# Reading the interface of a minibinder and a bacterial RidA protein

Let's begin with the surface our binder covers. It is mostly beta sheet, with an exposed edge strand, hydrophobic patches, several glutamates and a rim of loops. It belongs to a bacterial protein of the bona fide RidA/YjgF/TdcF/RutC subgroup.

Here is the target: MITSGQLPLDPETNAFVEGGIKEQARQSLLNLKQVLEAGGARLDSVLKTTCFLADMEDFAAFNEVYTEVFGTEFPPARSCVEVSRLPKDALVEVEALAVRV

And here is the starting minibinder, 71 residues long: MRLISYEPNSNGKTRELLRLAYEALEIYERELREAETPHDREMAEAKRMNTLMLIAKGEEELAKEEADANS

Predicted starting complex, target first:
């Protein structure tokens, strides 16, 4: 299963959550979890993530939230990349490669 | 675009990851060919480049596993 990139969009309001990188990362990862589960996968069946940041100085704060979600024992492979701009000026976007369970 | 970090797979599912990576590469190469804005092109190129690196590292890992099994 290959997900699309998950933006920090609140599905109830169709708008980005308010706040900085930590709030947006939490919402993007929650959206990722929901897409994975809808496709028959789970967070613990993710093999690889690709994380896009608008600003590499956000990496430490992003990583705090990320490790709360994936843990530190058996995390998936990860690429983290800074890009010029994310859609609608999001601070973060996350996509995943996962196996269905 | 700038790579901040790369963390390899440590859970021993390299063959499954490679299968998904080759599928993803096909998708990202199509996205790059079809990109109509500089933004879409940058995102597709980043995804393609990261997937190629993932494939290269996964193939290296499989080659090491085969070598160890034969020693």
């Amino acid at each position: 299963m290959i997900t699309s990139g998950q933006l920090p969009l609140d599905p109830e309001t169709n708008a980005f959550v308010e706040g900085g990188i930590k709030e947006q990362a939490r919402q993007s990862l929650l959206n990722l979890k929901q897409v994975l589960e809808a496709g028959g996968a789970r967070l613990d069946s993710v093999l690889k993530t690709t994380c896009f940041l608008a600003d590499m100085e956000d990496f430490a704060a992003f990583n705090e939230v990320y490790t709360e979600v994936f843990g530190t024992e058996f995390p998936p492979a990860r690429s983290c990349v800074e890009v010029s701009r994310l859609p609608k000026d999001a601070l973060v976007e996350v996509e995943a490669l996962a196996v269905r369970v | 675009m700038r790579l901040i970090s790369y963390e390899p797979n440590s859970n021993g599912k390299t063959r499954e990851l490679l299968r998904l990576a080759y599928e993803a590469l096909e998708i990202y190469e199509r996205e790059l060919r079809e990109a109509e804005t500089p933004h879409d092109r940058e995102m597709a190129e980043a995804k393609r480049m990261n997937t190629l690196m993932l494939i290269a590292k996964g193939e290296e890992e499989l080659a090491k596993e085969e070598a160890d099994a034969n020693s």

The binder lays one strand along the target's edge strand and rests two helices against the sheet. We compare each mutant with the incumbent, the best design so far, and every substitution is in the binder. All structures are computed, and each verdict on binding is a prediction from the modelled interface, not a measurement.

## 1. p.Ile4Tyr

As a result of p.Ile4Tyr, predicted affinity holds. Ile4, on the binder's strand, nestles against target Leu53, Met56, Phe59 and Cys80 through Glu82. Tyrosine keeps only Met56, Phe59 and Cys80, including the backbone hydrogen bond to Cys80. New hydrogen bonds from binder Asn9 may offset the losses. A tie leaves the incumbent in place.

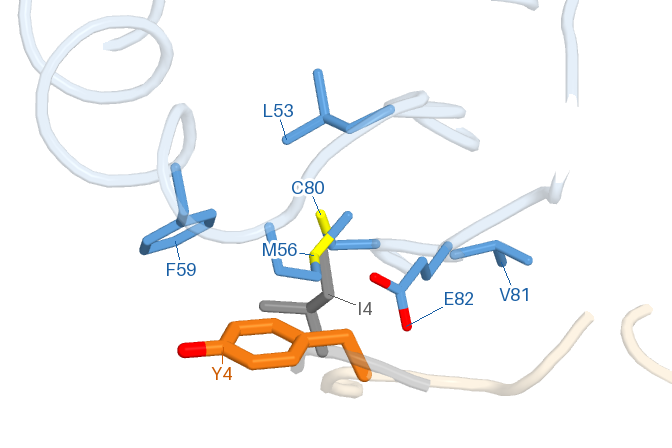
Here is p.Ile4Tyr, old side chain gray and new orange, with target Leu53, Met56, Phe59 and Cys80 through Glu82 in blue. Dashes in these pictures mark polar contacts in a single prediction; only those that persist from model to model count as bonds in the text.

## 2. p.Ile4Leu

For the p.Ile4Leu mutant, the modelled interface binds no differently. Leucine moves the side chain's branch point and loses target Leu53, but keeps the other contacts, as we might expect from a similar hydrophobic residue.

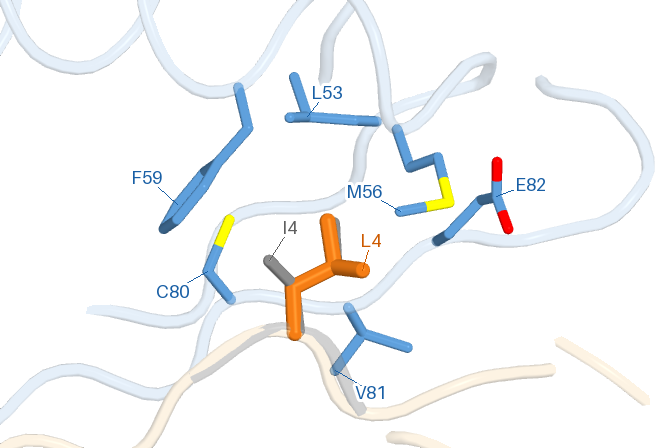
We see p.Ile4Leu among target Leu53, Met56, Phe59 and Cys80.

## 3. p.Arg2Ile

The p.Arg2Ile mutant is predicted to bind as strongly as the incumbent. This strand position gives up a salt bridge to target Glu82 and contact with Met56. Its backbone hydrogen bond to Glu82 survives, which suggests that the charge is dispensable.

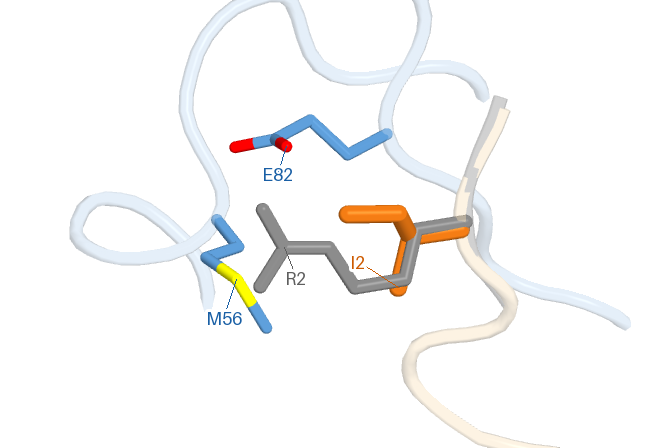
This is p.Arg2Ile beside target Met56 and Glu82.

## 4. p.Glu7Asp

Compared with the incumbent, p.Glu7Asp produces equivalent computed binding. Further along the strand, the shorter acid stops leaning on target Arg78 but retains both the salt bridge and the backbone hydrogen bond to it.

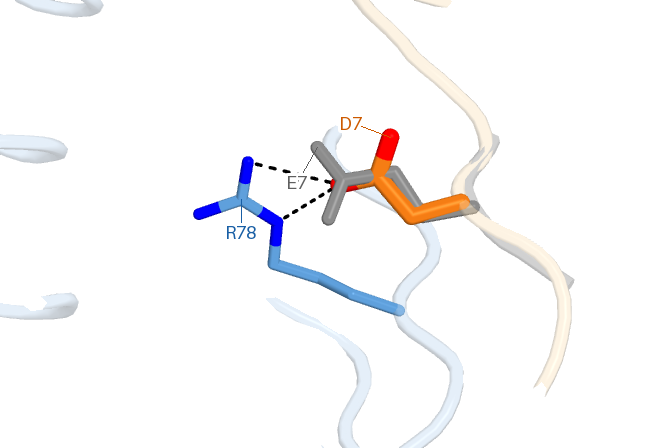
Target Arg78 appears with p.Glu7Asp.

## 5. p.Ile4His

With p.Ile4His, expected affinity stays level. Of isoleucine's packing partners, histidine keeps only target Met56, while new hydrogen bonds appear elsewhere. Notice that every residue tried here preserves the backbone bond to target Cys80, so strand pairing may matter more than the side chain.

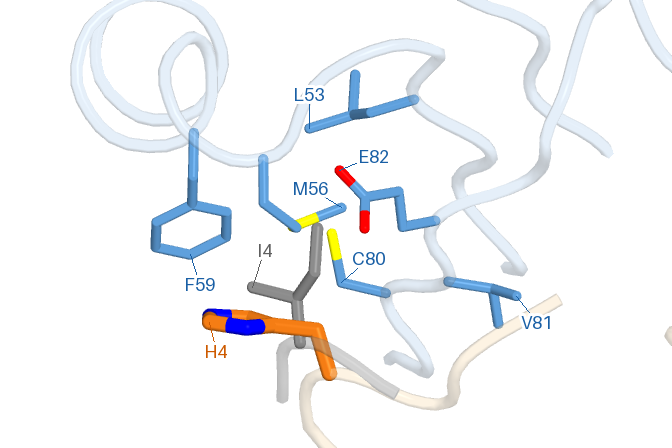
Here is p.Ile4His with target Leu53, Met56, Phe59 and Cys80.

## 6. p.Tyr6Phe

For p.Tyr6Phe, the interface is predicted to bind better. Tyrosine on the binder's strand rests on target Ser79, whereas phenylalanine, lacking the hydroxyl, only grazes Arg78 and Ser79. Elsewhere, binder Asn11, Ala24 and Tyr28 gain packing against target Phe74, Leu97 and Glu95, respectively, so the benefit may come from how the whole binder settles. This mutant becomes the incumbent.

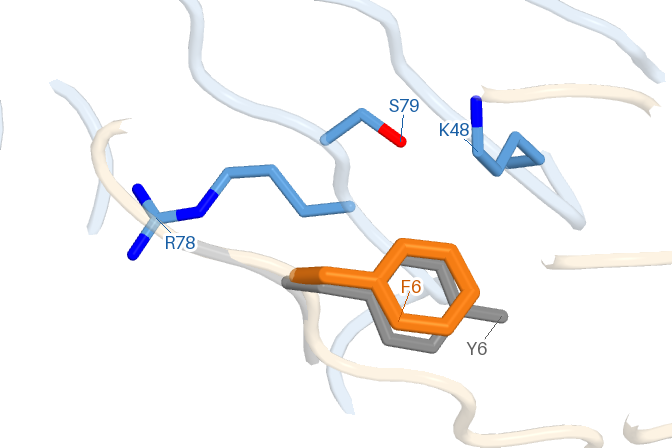
We see p.Tyr6Phe near target Lys48, Arg78 and Ser79.

## 7. p.Tyr28Lys

The p.Tyr28Lys mutant is expected to bind less strongly. Tyr28, in the binder's first helix, both lies against target Glu95 and hydrogen-bonds to it. Lysine replaces these with a salt bridge, and binder Ala24 loses target Leu97. A flexible, charged chain seems a poor substitute for the ring.

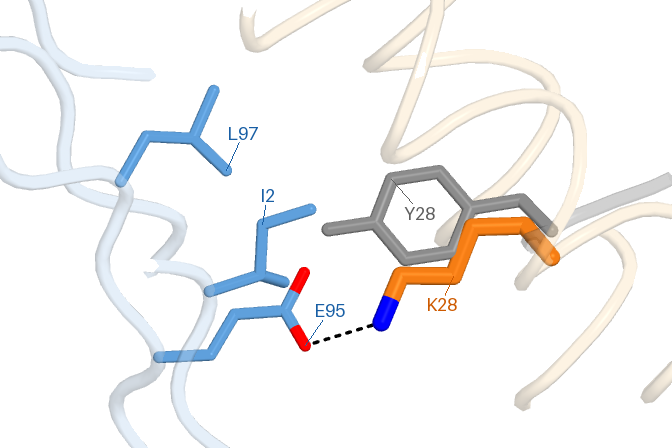
This is p.Tyr28Lys with target Ile2, Glu95 and Leu97.

## 8. p.Tyr28His

Against the incumbent, p.Tyr28His produces far looser predicted binding. Histidine still hydrogen-bonds to target Glu95 but no longer packs against it, and contacts with target Phe74, Val83 and Leu97 drop away elsewhere. Apparently a polar link alone cannot replace tyrosine's size and shape. The contacts don't clearly explain why histidine costs more than lysine.

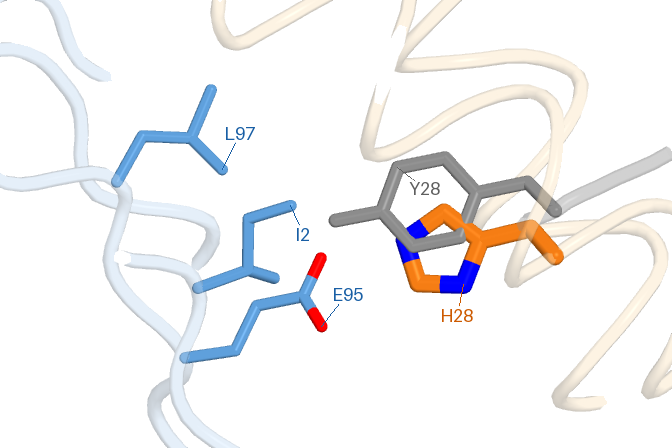
Target Ile2, Glu95 and Leu97 appear with p.Tyr28His.

## 9. p.Leu20Met

Following p.Leu20Met, computed affinity is essentially unchanged. This first-helix position keeps target Leu97 and Ala98 and trades Leu47 for the target's Met1. One hydrophobic contact plausibly pays for the other.

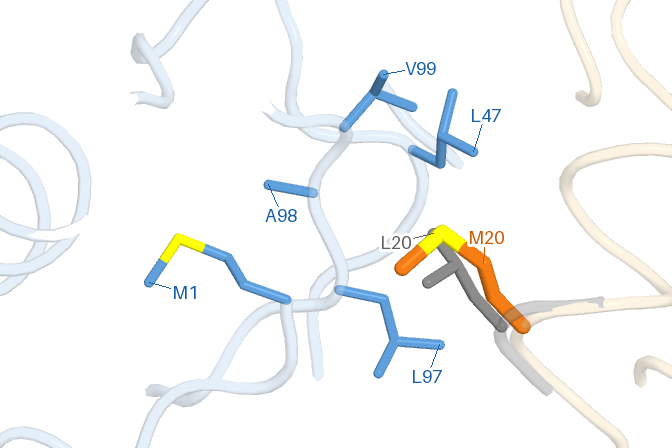
Here is p.Leu20Met among target Met1, Leu47, Leu97 and Ala98.

## 10. p.Glu42Ser

For the p.Glu42Ser mutant, the modelled interface binds about as well. Glu42, in the binder's second helix, touches target Val83 and hydrogen-bonds to Ser84, while serine makes no lasting contact. Perhaps those bonds at the rim offer little advantage over bonds to water.

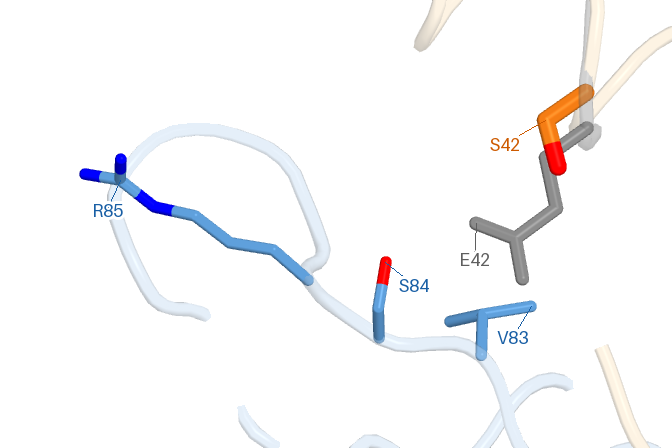
We see p.Glu42Ser beside target Val83, Ser84 and Arg85.

## 11. p.Asn9Tyr

The p.Asn9Tyr mutant is predicted to bind more weakly. In the incumbent, Asn9 sits in the loop after the strand and hydrogen-bonds to the backbone of target Pro75 and Ala77. Tyrosine leans on Ala77 but makes neither bond, so we have probably lost an anchor for this loop.

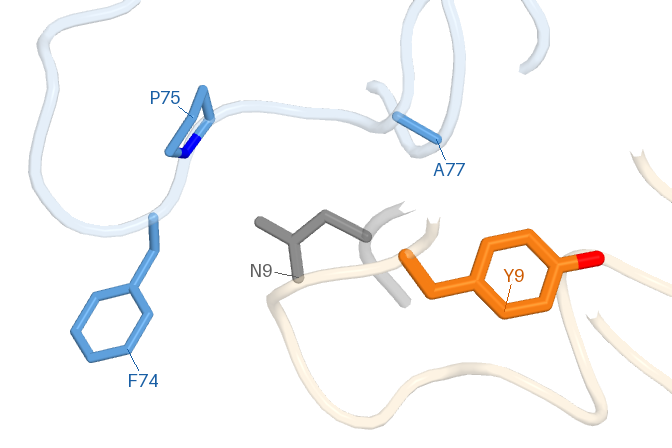
This is p.Asn9Tyr with target Phe74, Pro75 and Ala77.

## 12. p.Lys47Arg

Set beside the incumbent, p.Lys47Arg gives equivalent predicted binding. Lysine, in the second helix, contacts target Phe52 and forms a salt bridge with Glu95. Arginine keeps both and adds a bridge to Glu93. However, binder Asn11, Ala24 and Tyr28 lose packing, which may cancel the gain. The incumbent stands.

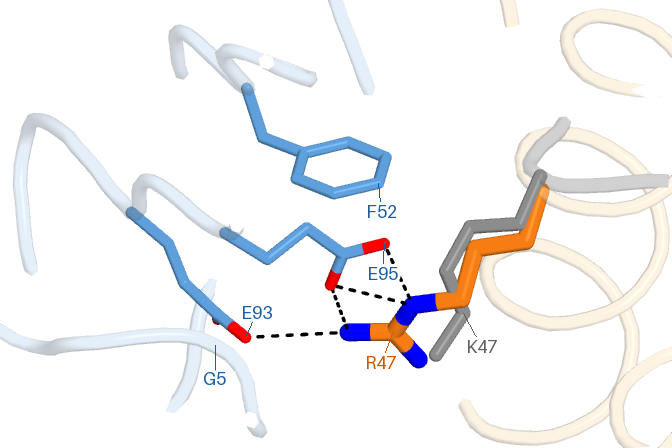
Target Gly5, Phe52, Glu93 and Glu95 appear with p.Lys47Arg.

## 13. p.Pro8Phe

As a result of p.Pro8Phe, predicted affinity increases greatly. Yet both residues, at the start of the binder's loop, merely brush target Ala77. Binder Phe6 settles onto target Ser79 while some packing elsewhere disappears, so the contacts don't explain a gain this large. Removing proline's backbone constraint might help, but that is conjecture. The new incumbent carries Phe6 and Phe8.

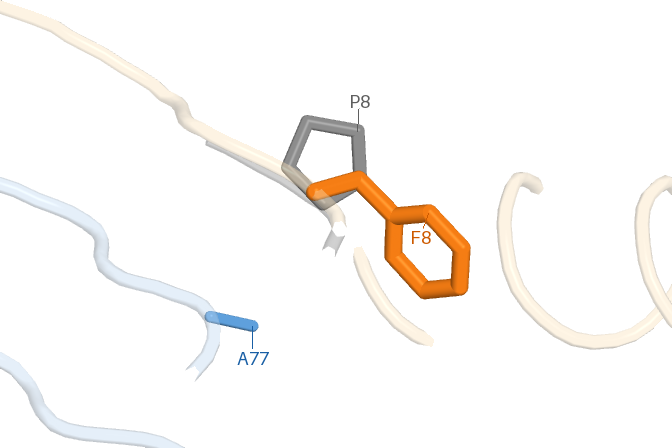
Here is p.Pro8Phe near target Ala77.

## 14. p.Asp68Ala

For p.Asp68Ala, the computed interface binds no differently. Near the end of the binder's second helix, neither residue makes sustained contact with the target, which is presumably why losing the charge matters so little.

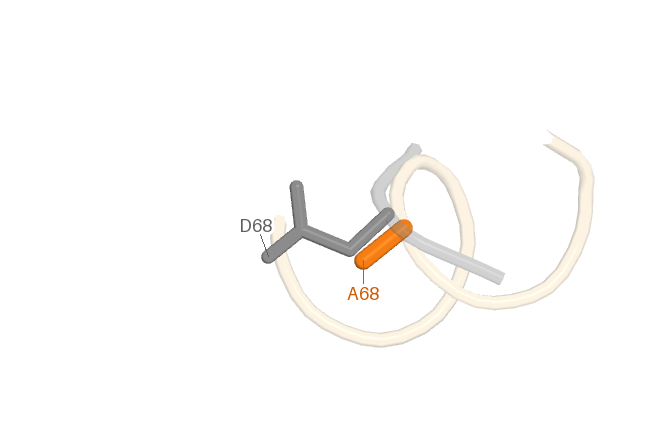
We see p.Asp68Ala, with no target residue close enough to draw.

## 15. p.Lys47Arg

The p.Lys47Arg mutant, now made with Phe8 present, is expected to bind more strongly. Arginine again keeps target Phe52 and bridges both Glu93 and Glu95, where lysine bridges only Glu95. This time packing against Glu95 is also a gain, and nothing is lost elsewhere, which may explain the different outcome. A substitution's value can depend on its background. Arg47 joins the incumbent.

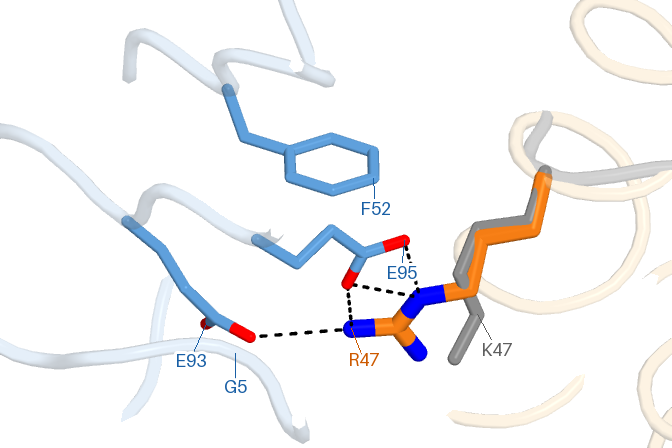
This is p.Lys47Arg among target Gly5, Phe52, Glu93 and Glu95.

## 16. p.Arg47Tyr

Compared with that incumbent, p.Arg47Tyr produces looser modelled binding. Tyrosine still lies against target Phe52 and Glu95 and adds Thr50, but both salt bridges vanish. Beside a pair of glutamates, extra packing apparently cannot replace positive charge.

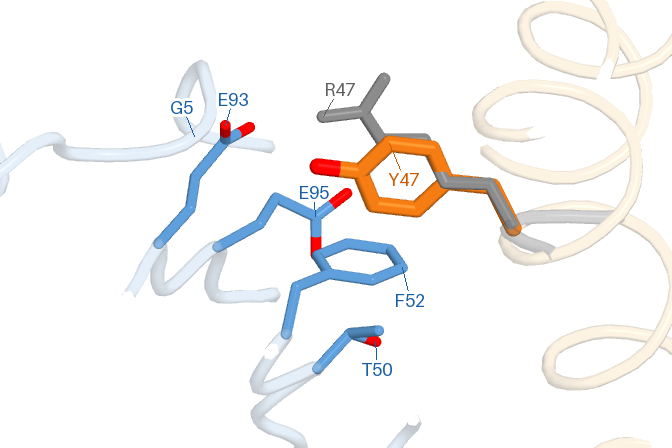
Target Thr50, Phe52, Glu93 and Glu95 appear with p.Arg47Tyr.

## 17. p.Arg2Gln

With p.Arg2Gln, predicted affinity holds. Back on the strand, neutral glutamine drops the salt bridge to target Glu82 and keeps the backbone hydrogen bond, just as isoleucine does.

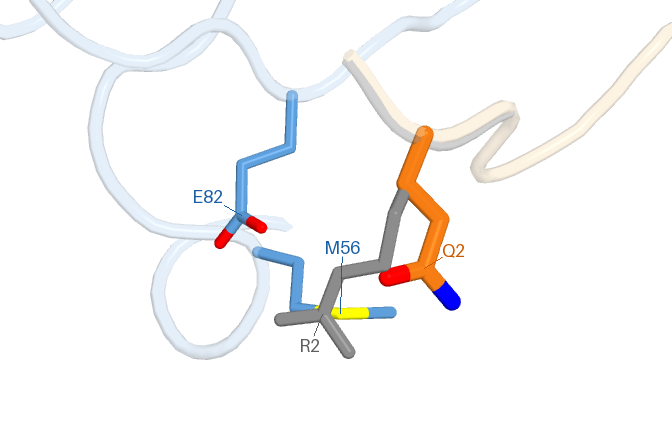
Here is p.Arg2Gln beside target Met56 and Glu82.

## 18. p.Glu7Asp

For p.Glu7Asp in the current incumbent, the interface is predicted to bind no differently. Either acid makes the salt bridge and backbone hydrogen bond to target Arg78, so the extra length seems unnecessary. Glu7 stays.

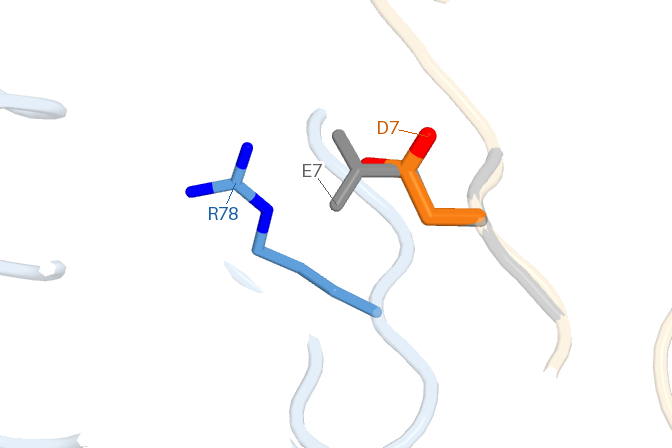
We see p.Glu7Asp with target Arg78.

## What this target wants

The best design combines p.Tyr6Phe, p.Pro8Phe and p.Lys47Arg, and it is predicted to bind far better than the start.

Its sequence is: MRLISFEFNSNGKTRELLRLAYEALEIYERELREAETPHDREMAEARRMNTLMLIAKGEEELAKEEADANS

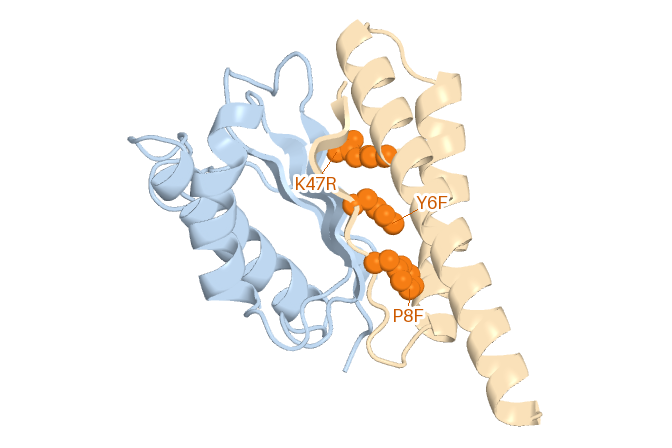
The whole final complex shows the target in pale blue and the binder in pale orange, with Phe6, Phe8 and Arg47 as orange spheres.

So what do the predictions favor? First, they favor a binder strand whose backbone pairs with target Arg78, Cys80 and Glu82. Binder positions 2, 4 and 7 tolerate every side chain tried, always with that pairing intact. Phenylalanine is preferred to tyrosine at 6 and, strongly, to proline at 8, although direct contacts explain neither preference.

Second, they favor particular polar partners: binder Asn9 bonding to the target's backbone, Tyr28 reaching target Glu95, and a positive residue at 47 facing target Glu93 and Glu95, preferably arginine once Phe8 is present. Around these, hydrophobic binder residues cover the sheet, with leucine or methionine at 20 on target Leu97, and the untested Leu17 and Met43 on target Leu47 and Phe52.

Finally, the predictions argue against lysine or histidine at binder position 28, and against tyrosine at 9 or 47, where it adds bulk at the expense of hydrogen bonds or salt bridges.